# Reading a nanobody interface on ribosomal protein eL33

The target is large ribosomal subunit protein eL33 from the TACK group of archaea.

Target sequence: MSITVLKGSTGIIINYRRAKHDQKTNEILIKFPGINSEKTAAKLIGKKIIWESPKGKRIKGKIVATHGKKGTLRARMEKGIPGEAIGGQVILY

Starting nanobody, numbered sequentially from 1 rather than by an antibody scheme: QVQLQESGGGLVQSGGSLRLSCAASRNLLDLFEMGWYRQAPGNQRELVASITGFGNTKYVDSVKGRFTISRDIAENTVYLQMNSLNPEDTAVYYCKGLELGDDPDVDYWGKGTQVTVSS

A model of the two together, with the target as the first chain:
Amino acid sequence: MSITVLKGSTGIIINYRRAKHDQKTNEILIKFPGINSEKTAAKLIGKKIIWESPKGKRIKGKIVATHGKKGTLRARMEKGIPGEAIGGQVILY
Amino acid sequence: QVQLQESGGGLVQSGGSLRLSCAASRNLLDLFEMGWYRQAPGNQRELVASITGFGNTKYVDSVKGRFTISRDIAENTVYLQMNSLNPEDTAVYYCKGLELGDDPDVDYWGKGTQVTVSS
């Protein structure tokens, strides 16, 4: 298997990592198409992502860990992202 | 390092159309944002249109409804369709590409192509 997620690939923001008190809105869960196992997801650790608001605000982030066994990834963004970004996209850069 | 090469400029009469192309030396997906800028003599270079990896576009007000930016990933080319041209559109048009990085981001510029709109 050779799963290469190239620059320009889009991922989906699933949710914030936590939905509890003192939630860090800069920690999110993301999923890329075709990345369906922890082993393949781990290859994306260290890769950089960007989110852009409808008005053009840009927030950069980095994939920091796998989350669970089914290919979900945890990312840390440089700033908190708004709730409207959930269900939206990030781009690998 | 990315090289950008513009083409499609020339002389056109008012009311006419031109399509500018910008060919990139690398995969366009390496560039988060592509844009067209223009500079008339005596003026500062100004944004005309841009498109991001998300497909979001921006246009300066003076070209809205007349110009359309697009890209063809397979051809590594960005286009500017310019309709209903008027003499105020006369300028050198430059292609710009933005590569995101670890501080700093990198801008690449083409050499420009002249567009002249006669009355």

Nothing here has been tested at the bench: the structures and the effects on binding are all computed by a model.

## All three loops at once

The first variant is L29E/N56S/D102W, one change in each CDR loop, and it underperforms the starting design by a wide margin in silico. Before the changes, Leu29 in CDR1 rests against the target's Gly8, Asn56 in CDR2 hydrogen-bonds to Glu52, and Asp102 in CDR3 forms a salt bridge with Lys48. With them, the model finds no placement it trusts. One plausible factor is size, since Trp102 is far bulkier than the Asp it replaces. The three changes are not separated, and the starting design stays the incumbent.

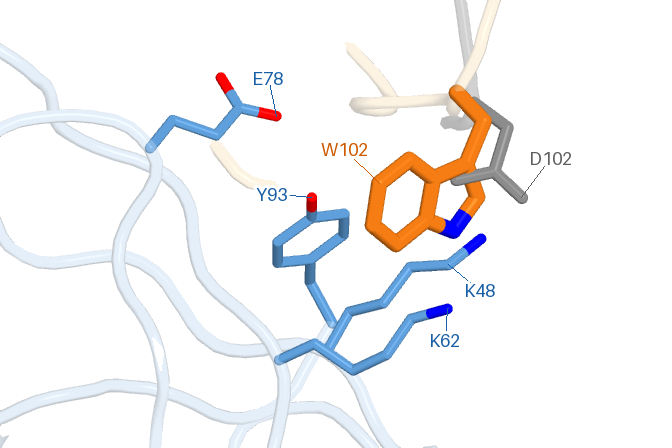
D102W laid onto the earlier design's pose, near target residues Lys48 and Tyr93, with the old side chain in gray, the new one in orange and the target's residues in blue. These views use one predicted model apiece and draw its polar contacts as dashes; only those that persist from model to model count as bonds in the text.

Next comes F32I/F54D/D102N, again spread over the three loops. It also falls far short of the incumbent in silico. In the incumbent, Phe32 in CDR1 sits against the target's Ile50 and Arg58, while Phe54 in CDR2 covers Trp51, Glu52, Gln89, Val90 and Ile91. The variant gives no dependable pose. F54D probably hurts, because it puts a negative charge on a largely greasy patch and close to the target's own Glu52. Still, the changes came as a set, and the incumbent is unchanged.

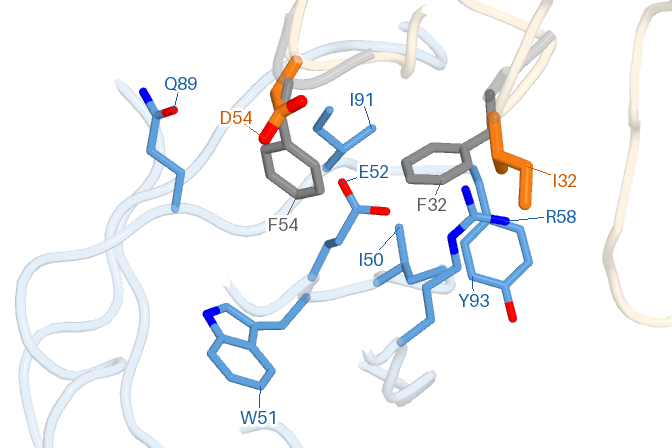
F32I and F54D laid onto the earlier design's pose, near target residues Ile50, Trp51, Glu52, Arg58, Gln89 and Ile91.

## Leu100 in CDR3

Now a single change, L100Y, in CDR3. It greatly underperforms in silico, and here the result belongs to one residue. Leu100 nestles against the target's Ile50 and Tyr93. With Tyr in its place, the model loses its confidence in how the two proteins meet. The likely reason is size: Tyr is larger than Leu, and this spot seems to have little room to spare. The incumbent keeps its Leu.

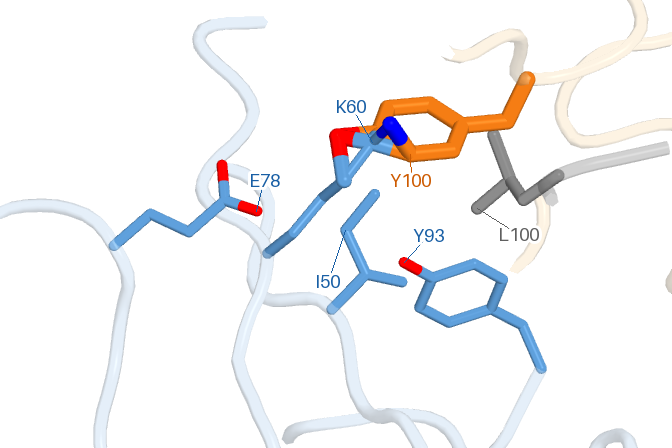
L100Y in CDR3, near target residues Ile50, Lys60, Glu78 and Tyr93.

## CDR2 beside Glu52, CDR1 beside Lys7

The next variant is M34V/T52S/G53A, with one change in CDR1 and two in CDR2. It outperforms the incumbent in silico and takes its place, so all three changes go forward.

Residue 34 has no lasting contact with the target before or after. Thr52 only grazes the target's Glu52 and Arg58, whereas Ser52 hydrogen-bonds to Glu52. Residue 53 stays lightly in touch with Ile91. Elsewhere, Asn56 gains a hydrogen bond to the backbone of the target's Ser53, while Leu29's packing on Gly8 and Gly101's backbone hydrogen bond to Lys60 fade. Perhaps the smaller Ser settles more easily beside Glu52, but the gain belongs to the set.

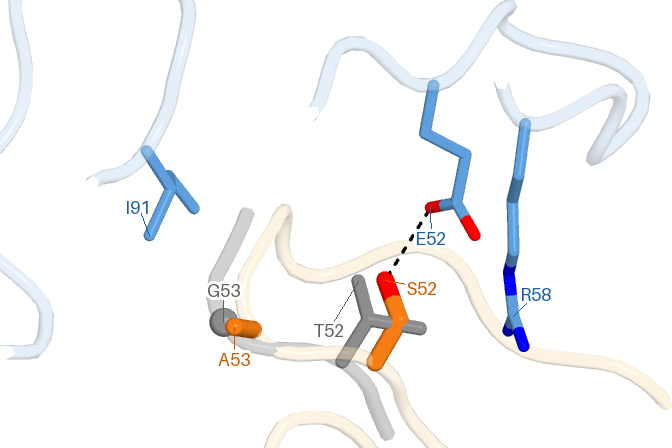
T52S and G53A in CDR2, near target residues Glu52, Arg58 and Ile91.

L29Q stands alone, in CDR1. It outperforms the new incumbent in silico and is carried forward. The contacts change little: Leu29 brushes the target's Gly8, and Gln29 lightly meets both Gly8 and Lys7. They hardly account for the gain by themselves. An uncharged polar side chain may simply be more at ease than a greasy one beside a charged Lys.

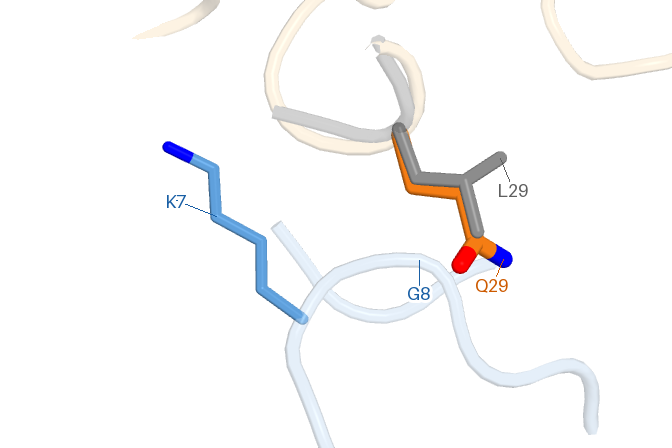
L29Q in CDR1, near target residues Lys7 and Gly8.

## The two Phe residues and the charged partners

F32N/F54H/D105S changes one residue in each loop, and in silico it lands far below the incumbent. Phe32 now lies against the target's Ile50, Glu52 and Arg58. Phe54 spreads over Ile50, Trp51, Glu52, Gln89, Val90 and Ile91, and Asp105 in CDR3 pairs with Lys60. The variant leaves the model without a reliable pose. It trades greasy surface for polar groups and drops a negative charge facing a Lys, which plausibly weakens the predicted fit. No single change can be blamed, and the incumbent stands.

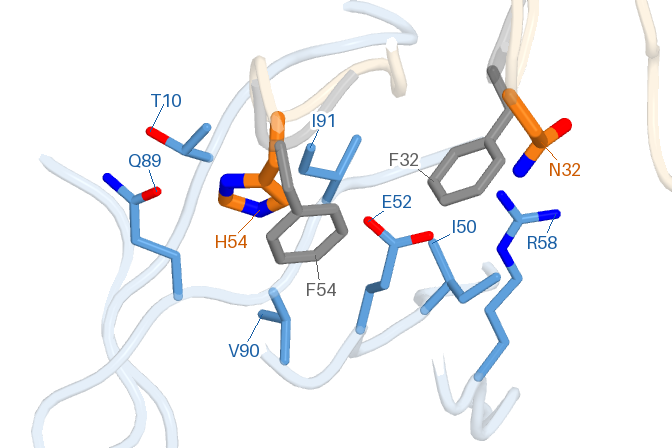
F32N and F54H laid onto the earlier design's pose, near target residues Ile50, Glu52, Arg58, Gln89, Val90 and Ile91.

The variant D30E/L98R/D102E makes one change in CDR1 and two in CDR3. It underperforms in silico, plainly but less drastically, and is set aside. Glu30 touches the target's Lys7 as lightly as Asp30 did, and Glu102 keeps the salt bridge with Lys48. Leu98 had a slight contact with Arg58, which Arg98 loses. Phe32 also lets go of Glu52, and Asp105 loses its salt bridge with Lys60. Like charges repel, so Arg98 may sit poorly near Arg58, though the set hides each change's share.

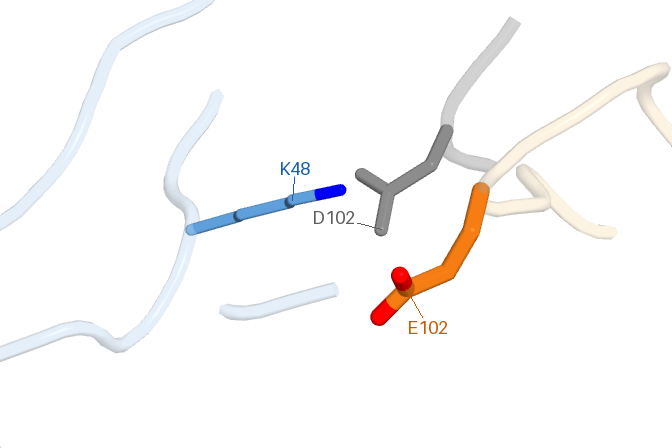
D102E in CDR3, near target residue Lys48.

Q29N/F32Y/E99L follows, two changes in CDR1 and one in CDR3. It trails the incumbent by a large margin in silico, and the incumbent remains. Gln29 skims the target's Lys7 and Gly8, Phe32 packs against Ile50, Glu52 and Arg58, and Glu99 makes a salt bridge with Lys7. None of this survives in a pose the model can vouch for. E99L removes the negative charge that faces Lys7, a likely cost, but one tangled up with the other two changes.

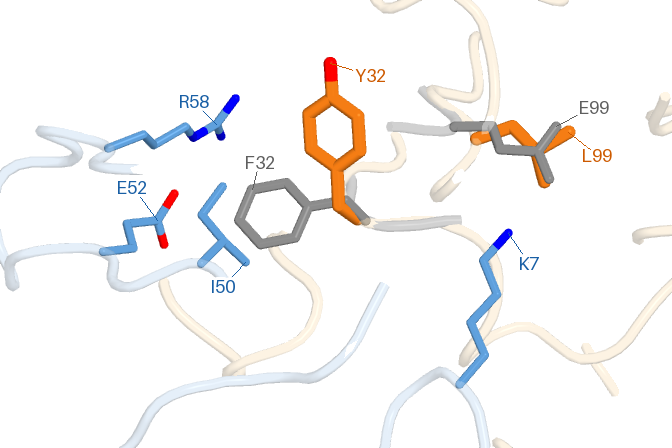
F32Y and E99L laid onto the earlier design's pose, near target residues Lys7, Ile50, Glu52 and Arg58.

Q29I/E33D/S52R touches CDR1 twice and CDR2 once. In silico it, too, underperforms heavily. The incumbent has Gln29 by the target's Lys7 and Gly8, Glu33 in a salt bridge with Arg58, and Ser52 hydrogen-bonded to Glu52. The variant has no trustworthy placement. Arg52 is large and positive, and Arg58 is close by, so crowding or repulsion may contribute. The changes are not teased apart, and none is kept.

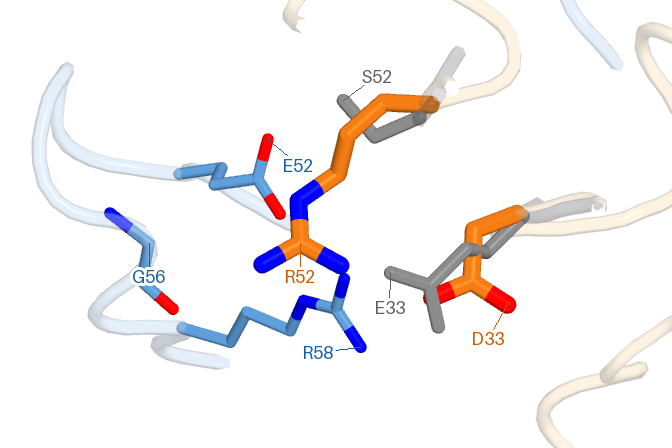
E33D and S52R laid onto the earlier design's pose, near target residues Glu52, Gly56 and Arg58.

## The Lys7 corner and Asp102

D30Y/L31I/P104Y puts two changes in CDR1 and one in CDR3. It outperforms the incumbent in silico and replaces it, with all three changes kept.

Asp30 only brushed the target's Lys7, while Tyr30 lies firmly against it. Residues 31 and 104 have no steady target contact before or after. Around them, Gln29's side chain now hydrogen-bonds to the backbone of Lys7 and packs on Gly8, and Leu100's backbone hydrogen-bonds to Lys7. Phe32 gives up its contact with Glu52. The broad ring of Tyr probably covers the long Lys side chain better than Asp does, but the credit is shared by the set.

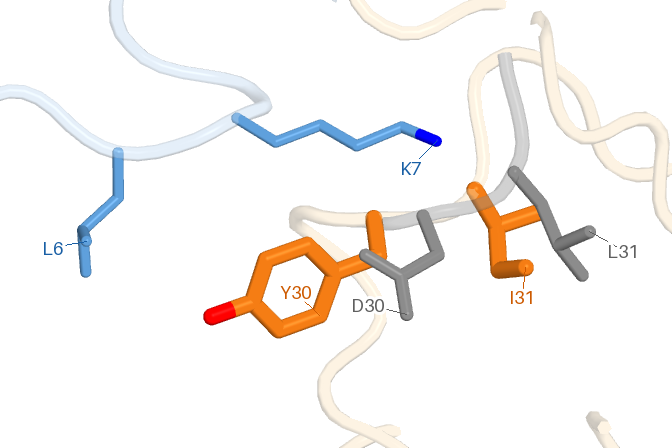
D30Y and L31I in CDR1, near target residues Leu6 and Lys7.

D102N, by itself in CDR3, performs on a par with the incumbent in silico, so the incumbent keeps Asp. In this pose Asp102 reaches the target's Lys48 through a backbone hydrogen bond, and Asn102 has only a faint contact there. Removing the charge costs nothing noticeable, which suggests that the charge at 102 matters little in this design.

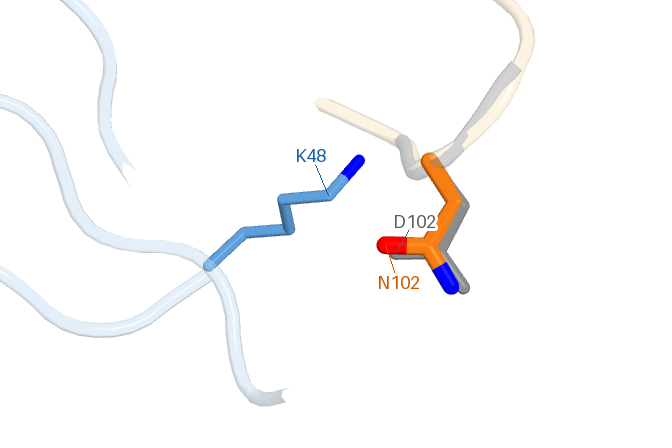
D102N in CDR3, near target residue Lys48.

## Bulk in the three loops

Q29Y/F32W/L100F enlarges two CDR1 residues and one in CDR3. It comes out far behind the incumbent in silico. Gln29 is bonded to the backbone of the target's Lys7 and packed on Gly8, Phe32 covers Ile50 and Arg58, and Leu100 fits against Ile50 and Tyr93. With the larger rings, the model has no firm pose to offer. Crowding is the natural suspicion, though which residue causes it stays open. Nothing is carried forward.

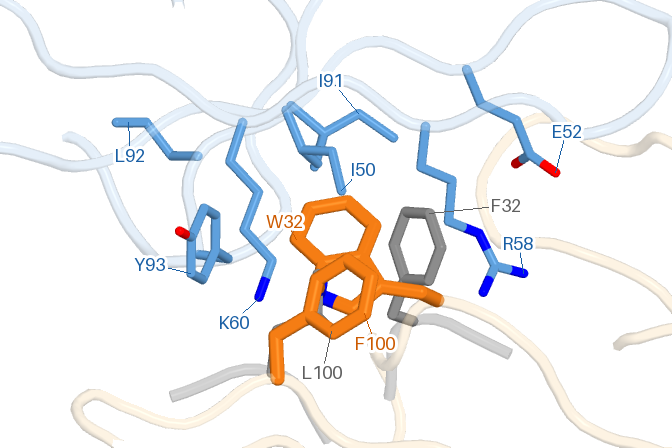
F32W and L100F, near target residues Ile50, Glu52, Arg58, Lys60, Ile91 and Tyr93.

Q29T/F54Y/N56I has one change in CDR1 and two in CDR2. It underperforms badly in silico, even though the model is sure of its pose. Thr29 merely skirts the target's Lys7 and Gly8, without Gln29's hydrogen bond. Tyr54 gains hydrogen bonds to the backbone of Ile50 and Gln89 but no longer packs on Ile50 or Val90. Ile56 keeps contact with Glu52 and Pro54 yet loses Asn56's hydrogen bonds to Glu52 and the Ser53 backbone. A greasy Ile side chain cannot make such bonds, which may be part of the loss. The incumbent holds.

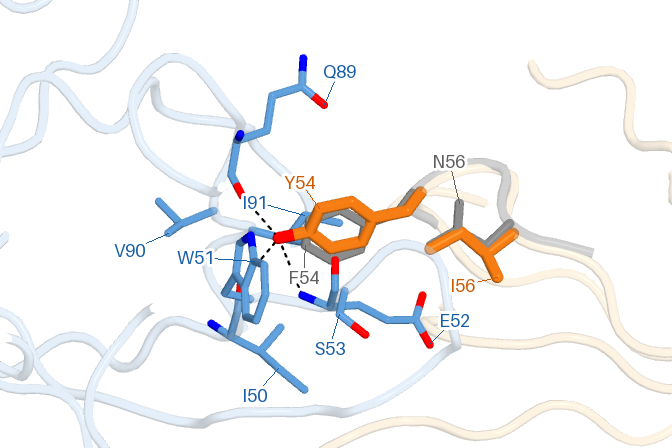
F54Y and N56I in CDR2, near target residues Ile50, Trp51, Glu52, Ser53, Gln89, Val90 and Ile91.

E33Y/A53W/L100W places one large aromatic residue in each loop. The prediction is again much poorer than the incumbent's in silico. Glu33 had its salt bridge with the target's Arg58, Ala53 a light touch on Ile91, and Leu100 its place by Ile50 and Tyr93. Now the pose is unreliable. E33Y removes the charge that pairs with Arg58, a probable cost, but three changes arrive together and the incumbent stays.

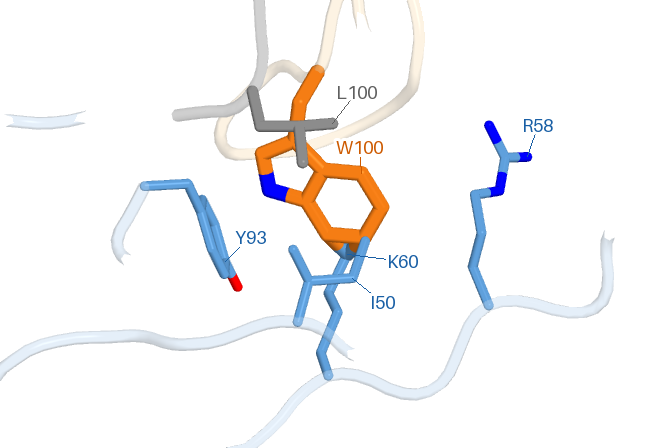
L100W in CDR3, near target residues Ile50, Arg58, Lys60 and Tyr93.

## Phe54, Glu33 and their neighbors

F54L is a lone change in CDR2, and it underperforms strongly in silico. Phe54 covers the target's Ile50, Trp51, Glu52, Gln89, Val90 and Ile91, while Leu54 holds only Glu52, Gln89 and Ile91. Phe32 picks up Glu52 and Ile91, but that does not make up the difference. Leu is greasy too, so what is missing is probably the breadth of the aromatic ring. Phe54 remains.

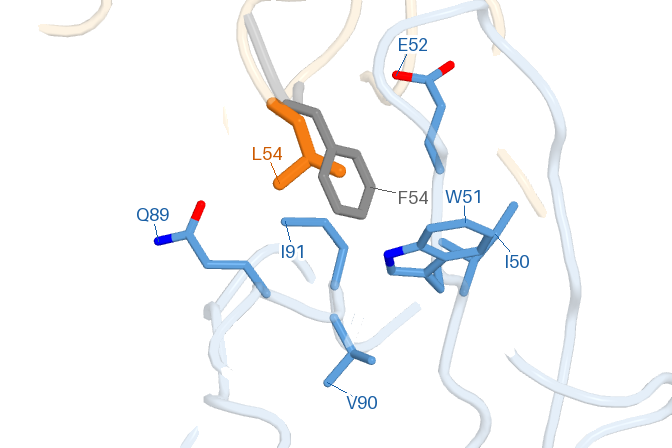
F54L in CDR2, near target residues Ile50, Trp51, Glu52, Gln89, Val90 and Ile91.

E33D, on its own in CDR1, underperforms in silico, clearly though not hugely. The salt bridge with the target's Arg58 is there before and after, so the listed contacts do not explain the drop. Asp is one carbon shorter than Glu, and it may hold that bridge less comfortably. The incumbent keeps Glu33.

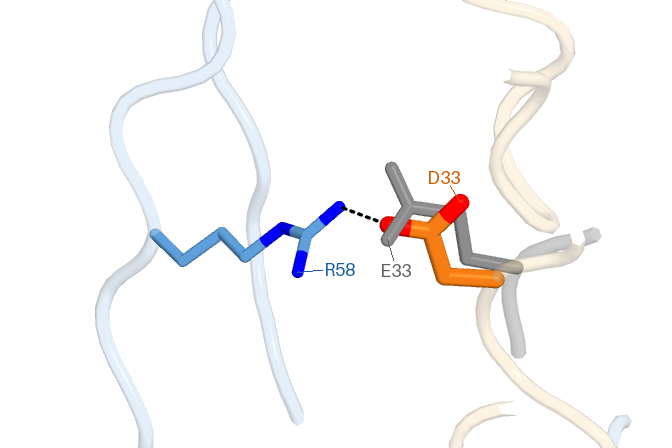
E33D in CDR1, near target residue Arg58.

F32Y/A53F/D102E changes one residue per loop and falls well below the incumbent in silico. Phe32 packs on the target's Ile50 and Arg58, Ala53 just reaches Ile91, and Asp102 bonds to Lys48 through its backbone. The variant has no pose worth reading in detail. Phe53 is much larger than Ala, so a clash is possible, but the set does not say which change matters. The incumbent is retained.

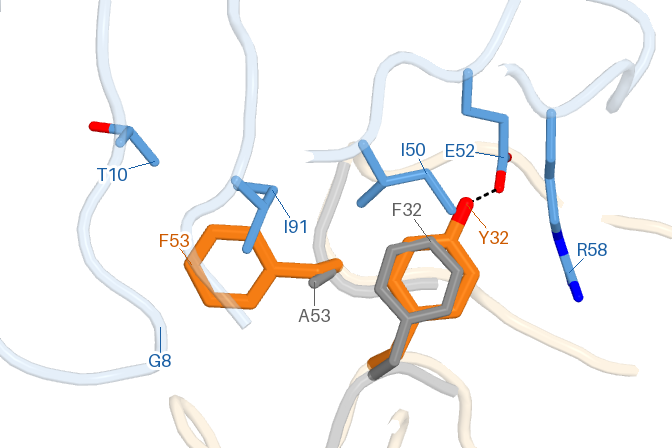
F32Y and A53F, near target residues Gly8, Ile50, Glu52, Arg58 and Ile91.

## The complex as a whole

The best design overall is therefore the one carrying L29Q/D30Y/L31I/M34V/T52S/G53A/P104Y, and it outperforms the starting nanobody by a wide margin in silico.

Final design: QVQLQESGGGLVQSGGSLRLSCAASRNLQYIFEVGWYRQAPGNQRELVASISAFGNTKYVDSVKGRFTISRDIAENTVYLQMNSLNPEDTAVYYCKGLELGDDYDVDYWGKGTQVTVSS

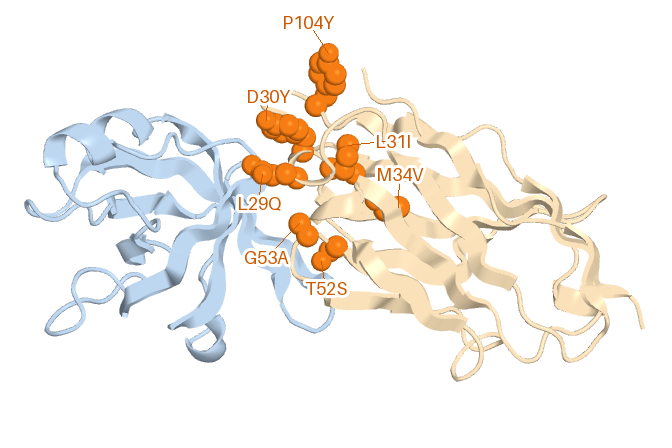
The whole final complex, with the target in pale blue, the binder in pale orange and the side chains that differ from the start as orange spheres.

## What this surface wants from a binder

The predictions favor a greasy center with charged and polar partners around it. At binder position 54, keep Phe: it spans the target's Ile50 to Glu52 and Gln89 to Ile91, and even Leu alone costs a lot. At 100, keep Leu against Ile50 and Tyr93. Tyr alone does badly there, and Phe and Trp fare no better within sets. Phe32 also looks worth keeping, although its replacements were never tried alone.

Around that center, match the target's positive charges. Glu33 suits Arg58 better than the shorter Asp. Glu99 facing Lys7 and Asp105 facing Lys60 make chemical sense, but their replacements were tested only in sets. Position 102 is more forgiving, since Asn does about as well as Asp.

By Lys7 and Gly8, a neutral polar Gln at 29 is favored over Leu, and Tyr30 belongs to a set that helps. Near Glu52, small polar side chains fit the pattern: Ser52 came in with a favorable set, and Asn56 makes hydrogen bonds that Ile cannot.

Avoid acidic residues on the greasy patch, and be wary of large residues at 53 and 100 and of added positive charge near Arg58. The binder's own Lys58 already lies close to that Arg, a pairing that remains untested.